# Side-chain swaps in a nanobody against a bacterial phosphoadenosine phosphosulphate reductase domain-containing protein

The starting design was a 124-residue nanobody that sat against a bacterial phosphoadenosine phosphosulphate reductase domain-containing protein, using all three of its CDR loops. All structures and binding effects described here were inferred by computation, and none was observed experimentally.

Target sequence: MSIIDEALNDLSKARSISAKALVAYSGGKDSLVVTDLAVRSFESVEGFFMYLVPGLECVERQLEEGRKWFGIKIRLYPHWIAAKYVREGVYCNDWHGNNDLPEWKLNDIYALAMQEAKIPFILTGAKRADSGWRRRFMTTNYKEAVRNPIAGWHKYDVLAYLRARHIPEPPSSGKSATGIDLSTPSLLWLHDTYPDDFKRLCEYFPFAEAVVWRRKFYGI

Starting nanobody sequence: DVQLVESGGGLVHPGGSLRLSCAASGRTFSIYAMGWFRQAPGKDREFVAAISWNGRKTYYADSVQGRFTISRDNDKNSVYLQMNSLKPEDTAVYYCAAIILFFLSSKRSLYQYWGRGTQVTVSS

Predicted structure:
């Protein structure tokens, strides 16, 4: 049985629970494969995306491309890491009591996404090959409501699937609109490529602008 | 997908009081901070007050501190602005707004959801 047949067989089991699928749509290559497999396997598919900063044009454009390509709705939720950055004052002020924010973790987002979609599980693009911890502990049905239909896939399998299905491969490593974080390479890429989006990110994280200043004066 | 509706505006004499209400519908707004902004004719929309998701922290513009009180009722998905000792310079359209990243903030650009506004006029 091919790895595609194994993934489709797993999704067939999930379909017996719900005719509708909910995908953790990160916009990365793995999530695109899972979304396509879900569209092939379920009567309808919805996605959700976790954003660092809302309203970035480069992110919104990439999400709209995905909505159109797959014919799906994609809901937006604040990423748990963004809430953590705000609570801890990373590149931002804590002037207004941001430390009073609720604890906001991945499982809280999953629970809310399932509740709003009325779908009792989430499909993710997580693979065992992504890390040692995932190699050791991940299954296709990892914990309660989280399902990883491509858990046994490698990067090559994912890329081969995208090519065979004519799904455009997203930009790799640190140059993806949907992969924006507060690392120096990501912030510089955003500044150089989408300066208005960088300005909007700095409305939330004003001190991130120092990364550009340091490159200008110190070459780093 | 998310709607905010203000009410309670009107005409009042200087020194009077009004209570504005904002009803939220749609998504779970109990986890969002809420704010009030106002816009006088010919001016930019300016911050008035904000309240944290759980109601325990508030923040006010200097011009309204001590006269206005923001509060919320998460069971009714509503936020309120009690306006006392009103002055002619408080005349504006008042807007309710929600901030989606849980920030307690005075920055207009961070607020994602806005109501249509309610007129407050302070005049003899």
């Amino acid at each position: 049985m091919s790895i595609i047949d194994e993934a489709l067989n797993d999704l067939s089991k999930a379909r017996s629970i719900s005719a509708k699928a909910l995908v953790a749509y990160s916009g990365g290559k793995d999530s695109l494969v899972v979304t396509d497999l879900a569209v092939r396997s379920f009567e309808s598919v919805e996605g959700f995306f976790m954003y660092l900063v809302p309203g970035l044009e480069c992110v919104e454009r990439q999400l709209e491309e995905g909505r159109k390509w797959f014919g799906i709705k994609i809901r937006l939720y604040p990423h748990w890491i963004a809430a953590k950055y705000v609570r801890e004052g990373v590149y931002c002020n804590d002037w207004h009591g941001n430390n009073d924010l609720p604890e906001w973790k991945l499982n809280d987002i999953y629970a809310l996404a399932m509740q709003e979609a009325k779908i009792p599980f989430i499909l993710t693009g997580a693979k065992r090959a992504d890390s040692g911890w995932r190699r050791r502990f991940m299954t296709t049905n990892y914990k309660e409501a989280v399902r990883n239909p491509i858990a046994g896939w490698h990067k090559y399998d994912v890329l081969a699937y995208l090519r065979a299905r004519h799904i455009p491969e997203p930009p790799s490593s640190g140059k993806s609109a949907t992969g924006i974080d507060l690392s120096t390479p990501s912030l510089l890429w955003l500044h150089d490529t989408y300066p208005d989006d960088f300005k909007r990110l700095c409305e939330y994280f004003p001190f991130a602008e120092a990364v550009v200043w340091r490159r200008k004066f110190y070459g780093i | 997908d998310v709607q905010l509706v203000e009410s309670g505006g009107g005409l009042v004499h200087p020194g009077g009081s009004l209570r504005l209400s904002c009803a939220a519908s749609g998504r779970t707004f109990s986890i969002y901070a809420m704010g009030w902004f106002r816009q006088a004719p010919g001016k930019d929309r300016e911050f008035v007050a904000a309240i944290s998701w759980n109601g325990r922290k508030t923040y006010y513009a200097d011009s309204v501190q001590g006269r206005f009180t923001i509060s919320r009722d998460n069971d009714k998905n509503s936020v309120y602005l009690q306006m006392n000792s009103l002055k002619p310079e408080d005349t504006a359209v008042y807007y309710c707004a929600a901030i989606i990243l849980f920030f307690l903030s005075s920055k207009r650009s961070l607020y994602q959801y806005w109501g249509r506004g309610t007129q407050v006029t302070v005049s003899s």

Residues are numbered sequentially along each chain, without an antibody numbering scheme. CDR3 made most of the contacts, laying hydrophobic side chains against the target's Tyr51, Pro78, Val86 and Tyr204. CDR2 formed hydrogen bonds to target Asn99 and Asp100, and Arg27 in CDR1 formed a salt bridge with target Glu116. Each round was compared with the parent, the best design up to that point.

## Round 1

Leucine in place of the nanobody's Thr28, together with lysine in place of Tyr59, was predicted to impair binding. Leu28 in CDR1 packed against target Leu112, which threonine had only grazed. In CDR2, Lys59 lost the tyrosine's contact with target His96. Neither swap could be blamed individually, and the parent was kept.

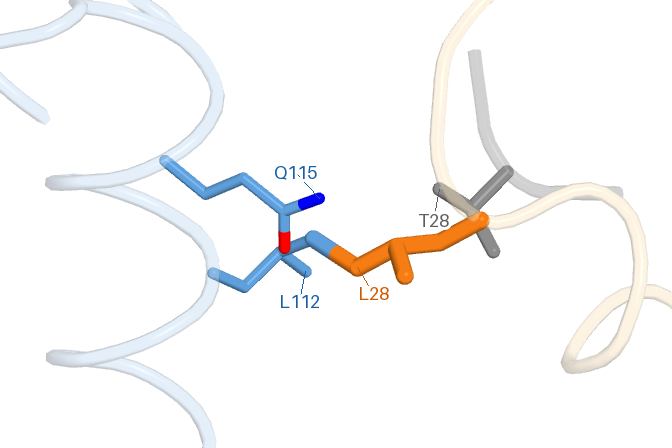
Leucine in place of Thr28 beside target Leu112 and Gln115, with the old side chain gray, the new one orange and target residues blue. These views use one predicted model apiece and draw its polar contacts as dashes; a bond that most other predictions lack is treated as absent in the text.

## Round 2

Leucine in place of Ile100 in CDR3 was predicted to be neutral. Leu100 still packed against target Tyr51, adding a backbone hydrogen bond to it and a contact with target Pro54. These brought no net benefit, and the swap was not retained.

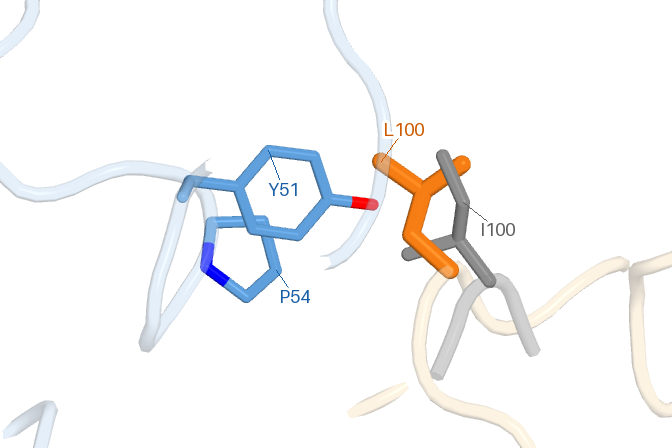
Leucine in place of Ile100, with target Tyr51 and Pro54.

## Round 3

With leucine in place of Arg56 in CDR2, predicted binding was essentially unchanged. The arginine had only brushed target Asp100, and the leucine made no lasting contact, suggesting a peripheral position. The parent remained.

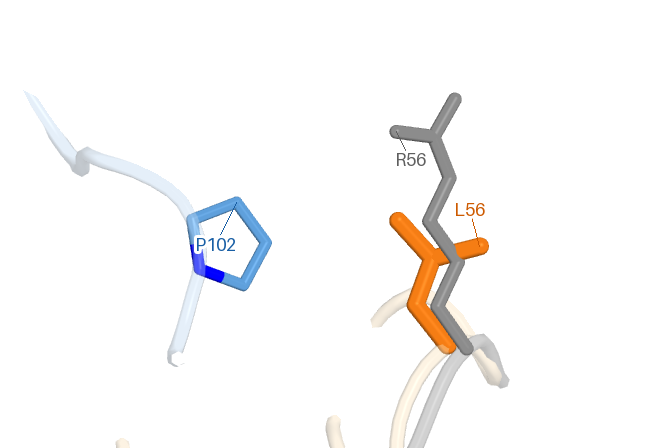
Leucine in place of Arg56 near target Pro102, with the old binder laid onto the new pose.

## Round 4

Tyrosine in place of Phe102 in CDR3 was predicted to stabilize the complex. The phenylalanine had rested against the target's Pro78 and Leu101. Tyrosine kept the Pro78 contact, packed against target Ala82, Ala83 and Trp104, and hydrogen-bonded to the backbone of target His79. This largely nonpolar pocket apparently suited a ring whose hydroxyl could pair with exposed backbone. The variant became the parent.

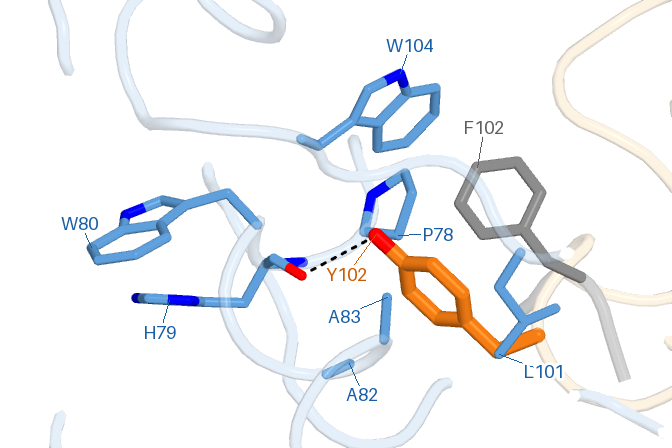
Tyrosine in place of Phe102, among target Pro78, His79, Ala82, Ala83 and Trp104.

## Round 5

Tryptophan in place of Phe103 and proline in place of Leu110, both in CDR3, were expected to hurt. Trp103 reached target Ala82 but lost the phenylalanine's contacts with target Trp95 and Phe205. Pro110 still touched target Tyr204, but lost the packing against Glu203 and the backbone hydrogen bond to Tyr204, consistent with proline's lack of an amide hydrogen. Either swap could have been responsible, and both were discarded.

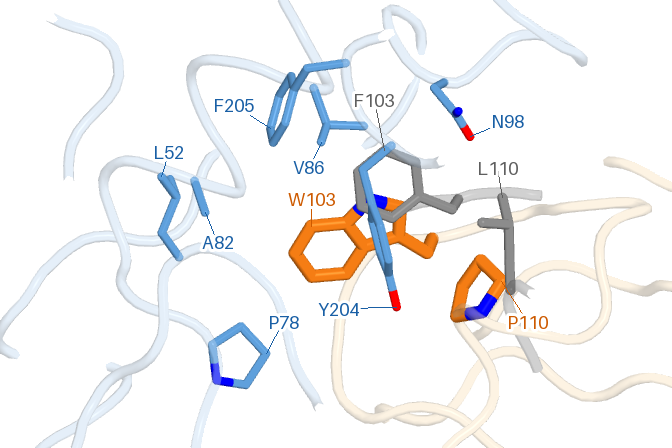
Tryptophan in place of Phe103 and proline in place of Leu110, with target Ala82, Val86, Tyr204 and Phe205.

## Round 6

Lysine in place of Arg56, combined with tyrosine in place of Leu110, was predicted to be deleterious. Lys56 stayed at the fringe of target Asp100. Tyr110 preserved the leucine's contacts and added a hydrogen bond to the backbone of target Glu203, but the pose shifted. The nanobody's Tyr102 lost its hold on target Pro78 and His79, and its Phe103 left target Val86. The larger ring may have displaced the loop. The parent was kept.

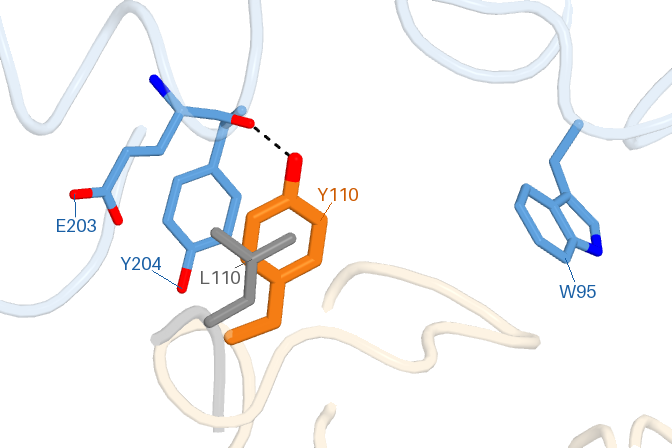
Tyrosine in place of Leu110, with target Trp95, Glu203 and Tyr204.

## Round 7

Valine in place of Arg56, again with tyrosine in place of Leu110, was predicted to destabilize the complex greatly. Val56 made no stable contact. Tyr110 bonded to the backbone of target Glu203, but the backbone hydrogen bond to target Tyr204 disappeared. Because position 56 had tolerated leucine, Tyr110 seemed the likelier liability, although it was never tested alone. Neither swap was carried forward.

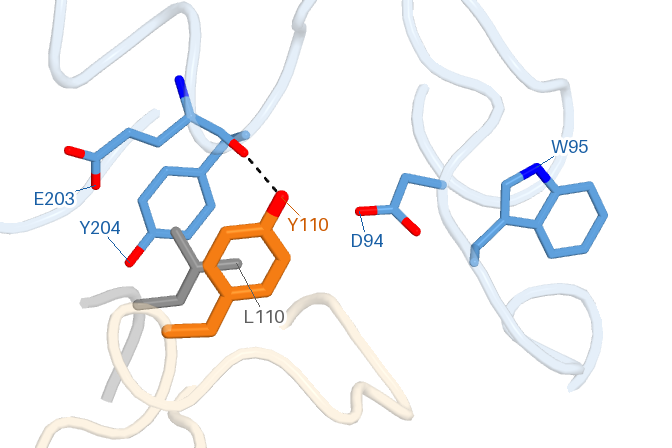
Tyrosine in place of Leu110, with target Asp94, Trp95, Glu203 and Tyr204.

## Round 8

Predicted binding was reduced by tyrosine in place of Gly26 in CDR1. The glycine had made no lasting contact, and the new ring only skimmed target Glu116. The neighboring Arg27 lost its salt bridge with Glu116 and its hydrogen bond to the backbone of target Leu76. The loop may have needed glycine's flexibility to position that arginine, and the swap was dropped.

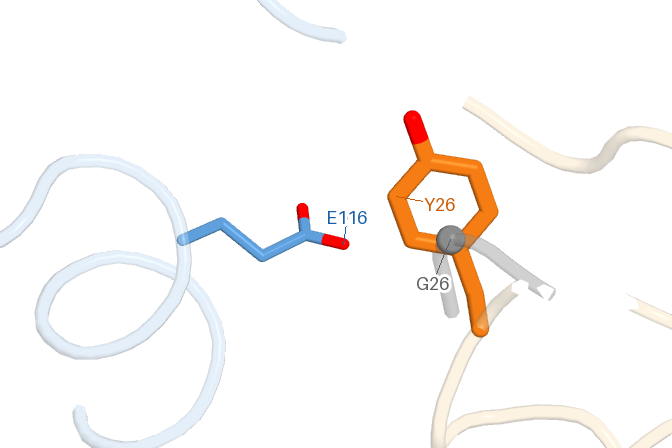
Tyrosine in place of Gly26 near target Glu116, with the old binder laid onto the new pose.

## Round 9

Leucine in place of Tyr32 in CDR1 and glycine in place of Ile100 in CDR3 were predicted to improve binding. Leu32 lightly touched target Pro78, whereas the tyrosine had lacked a steady partner. Gly100 traded packing against target Tyr51 for a backbone hydrogen bond to it, and the nanobody's Leu101 gained contacts with target Leu52 and Ala82. In CDR1, Arg27 exchanged its salt bridge with target Glu116 for a backbone hydrogen bond.

Leu100 had formed a similar bond to Tyr51 without benefit, so the smaller side chains may instead have helped by letting CDR3 settle closer. Their separate contributions were unknown, and both passed into the new parent.

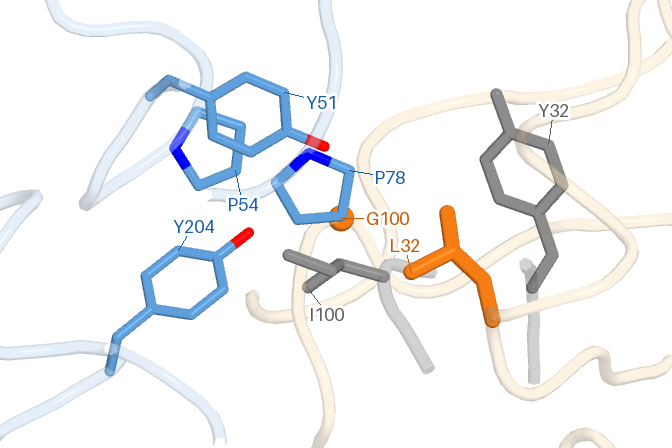
Glycine in place of Ile100 and leucine in place of Tyr32, with target Tyr51, Pro54, Pro78 and Tyr204.

## Round 10

Leucine in place of Tyr102, with phenylalanine in place of Tyr113, was expected to hurt badly. Leu102 kept target Pro78 and Trp104 but lost His79, Ala82, Ala83 and the hydrogen bond to the target backbone. Position 113, also in CDR3, gave up only a faint contact with target Tyr51. The underfilled pocket around position 102 was therefore the more plausible cause, and the parent stood.

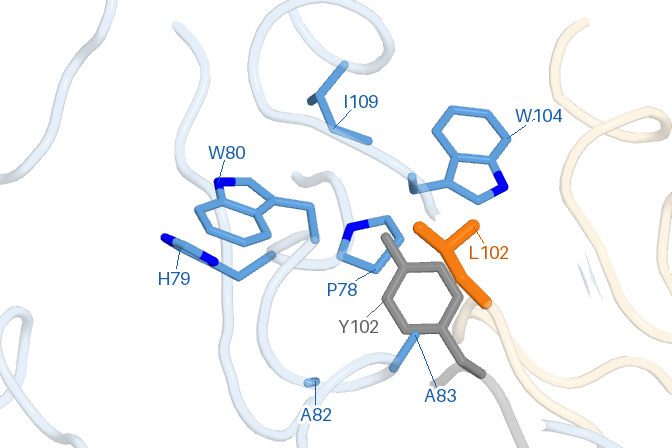
Leucine in place of Tyr102, with target Pro78, His79, Ala82, Ala83 and Trp104.

## Round 11

Phenylalanine in place of the nanobody's Leu101 and valine in place of Leu110 were predicted to impair binding severely. Phe101 reached target Val86 but lost Leu52 and Pro78. Val110 kept its packing and backbone hydrogen bond with target Tyr204 but, being shorter, apparently could not reach Trp95 or Glu203. The pair was rejected.

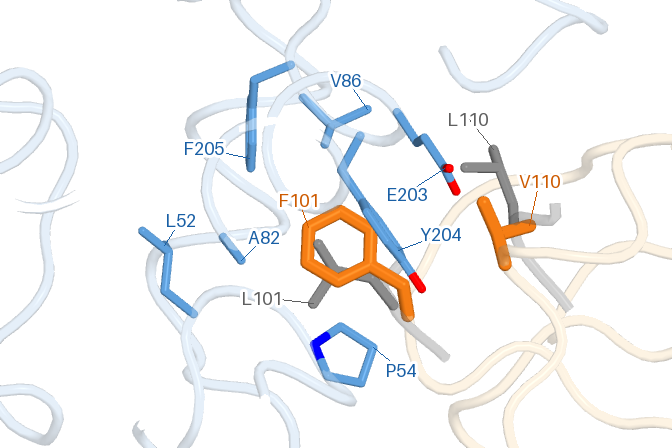
Phenylalanine in place of Leu101 and valine in place of Leu110, with target Leu52, Val86, Glu203 and Tyr204.

## Round 12

Arginine in place of Leu110 was predicted to be strongly deleterious. It gained a salt bridge with target Asp94 and a hydrogen bond to the backbone of Glu203, and it kept the backbone bond to Tyr204. However, the leucine's packing against target Trp95, Glu203 and Tyr204 was gone. As a lone swap, it suggested that polar bonds could not replace a close nonpolar fit here. Leu110 stayed.

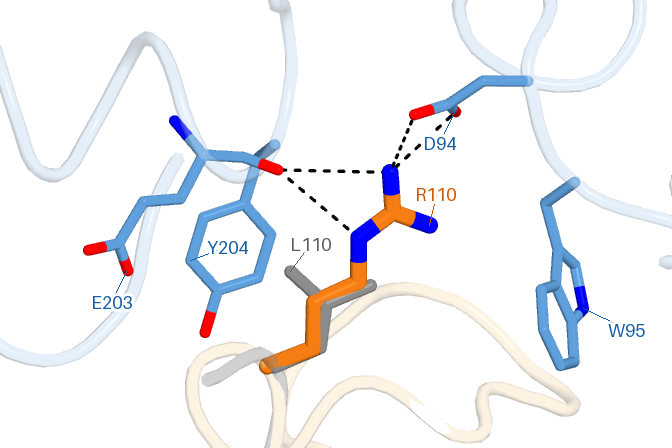
Arginine in place of Leu110, with target Asp94, Trp95, Glu203 and Tyr204.

## Round 13

Serine in place of Tyr59 in CDR2 left predicted binding about the same. The contact with target His96 vanished, while the nanobody's Trp53 and Asn54 gained hydrogen bonds to target Asp100. The His96 contact thus seemed dispensable, and its loss was probably not the whole explanation for round 1. The parent was kept.

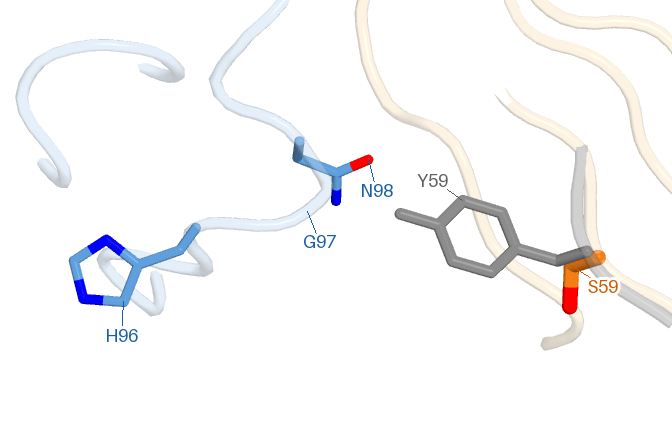
Serine in place of Tyr59, with target His96, Gly97 and Asn98.

## Round 14

Predicted binding was sharply reduced with phenylalanine in place of the nanobody's Leu101 and aspartate in place of Leu110. Phe101 again lost target Leu52 and Pro78, this time gaining Pro54 and Val86. Asp110 lost all of the leucine's packing and its backbone hydrogen bond, and placed a negative charge beside target Glu203. Repulsion may explain why the nanobody's Ser109 also lost its bond to that glutamate. Both swaps were discarded.

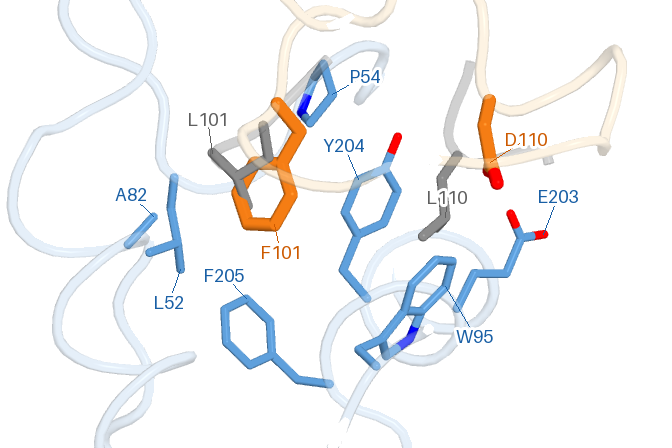
Phenylalanine in place of Leu101 and aspartate in place of Leu110, with target Leu52, Pro54, Trp95, Glu203 and Tyr204.

## Round 15

Phenylalanine in place of the nanobody's Leu101, paired with glutamate in place of Gln112 in CDR3, was predicted to destabilize the complex. Glu112 still packed against target Pro54 and turned a hydrogen bond with Arg200 into a salt bridge. Phe101 once more lost target Leu52 and Pro78, and the nanobody's Leu110 lost its backbone bond to target Tyr204. In all three Phe101 variants, the nanobody's Phe103 also left target Cys92, hinting at crowding, although Phe101 was never isolated. The parent was retained.

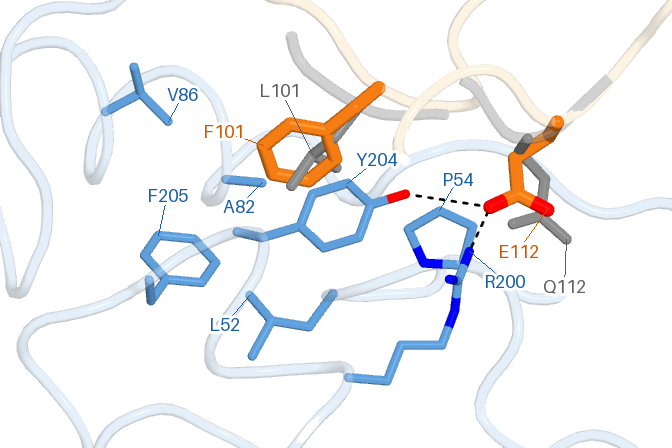
Phenylalanine in place of Leu101 and glutamate in place of Gln112, with target Leu52, Pro54, Arg200 and Tyr204.

## The final design and what the target favors

The best design came from round 9. It carried leucine in place of Tyr32, glycine in place of Ile100 and tyrosine in place of Phe102. Its predicted binding was much improved over the start, and its modelled interface was of moderate confidence.

Final nanobody sequence: DVQLVESGGGLVHPGGSLRLSCAASGRTFSILAMGWFRQAPGKDREFVAAISWNGRKTYYADSVQGRFTISRDNDKNSVYLQMNSLKPEDTAVYYCAAIGLYFLSSKRSLYQYWGRGTQVTVSS

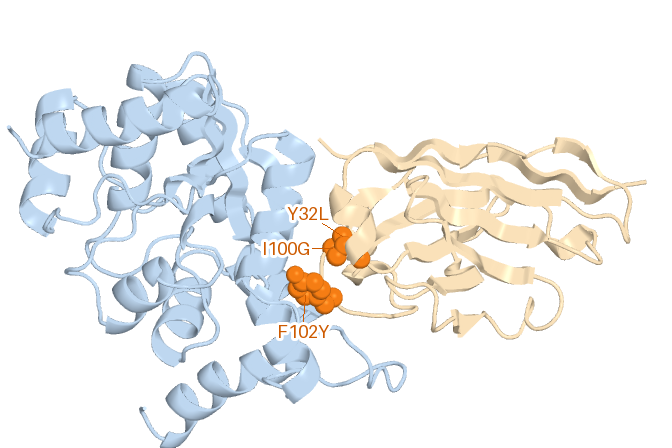
The whole final complex, with the target pale blue, the binder pale orange and side chains that differ from the start shown as orange spheres.

The predictions favored an interface carried by closely fitting CDR3 side chains. At binder position 102 they favored tyrosine, which filled the pocket between target Pro78, Ala82, Ala83 and Trp104 and bonded to the backbone there. At 110 they favored leucine, packed against target Trp95, Glu203 and Tyr204. Less directly, paired swaps supported Leu101 and Phe103 against the hydrophobic surface around target Tyr204, and the combination of Gly100 with Leu32. CDR1 fared better with glycine than tyrosine at 26, while CDR2 positions 56 and 59 each tolerated a substitution.

The predictions argued against larger rings at binder positions 101 and 103, a smaller aliphatic residue at 102, and any of the charged, aromatic, shorter or proline replacements tried at 110. New salt bridges did not compensate where nonpolar packing was lost.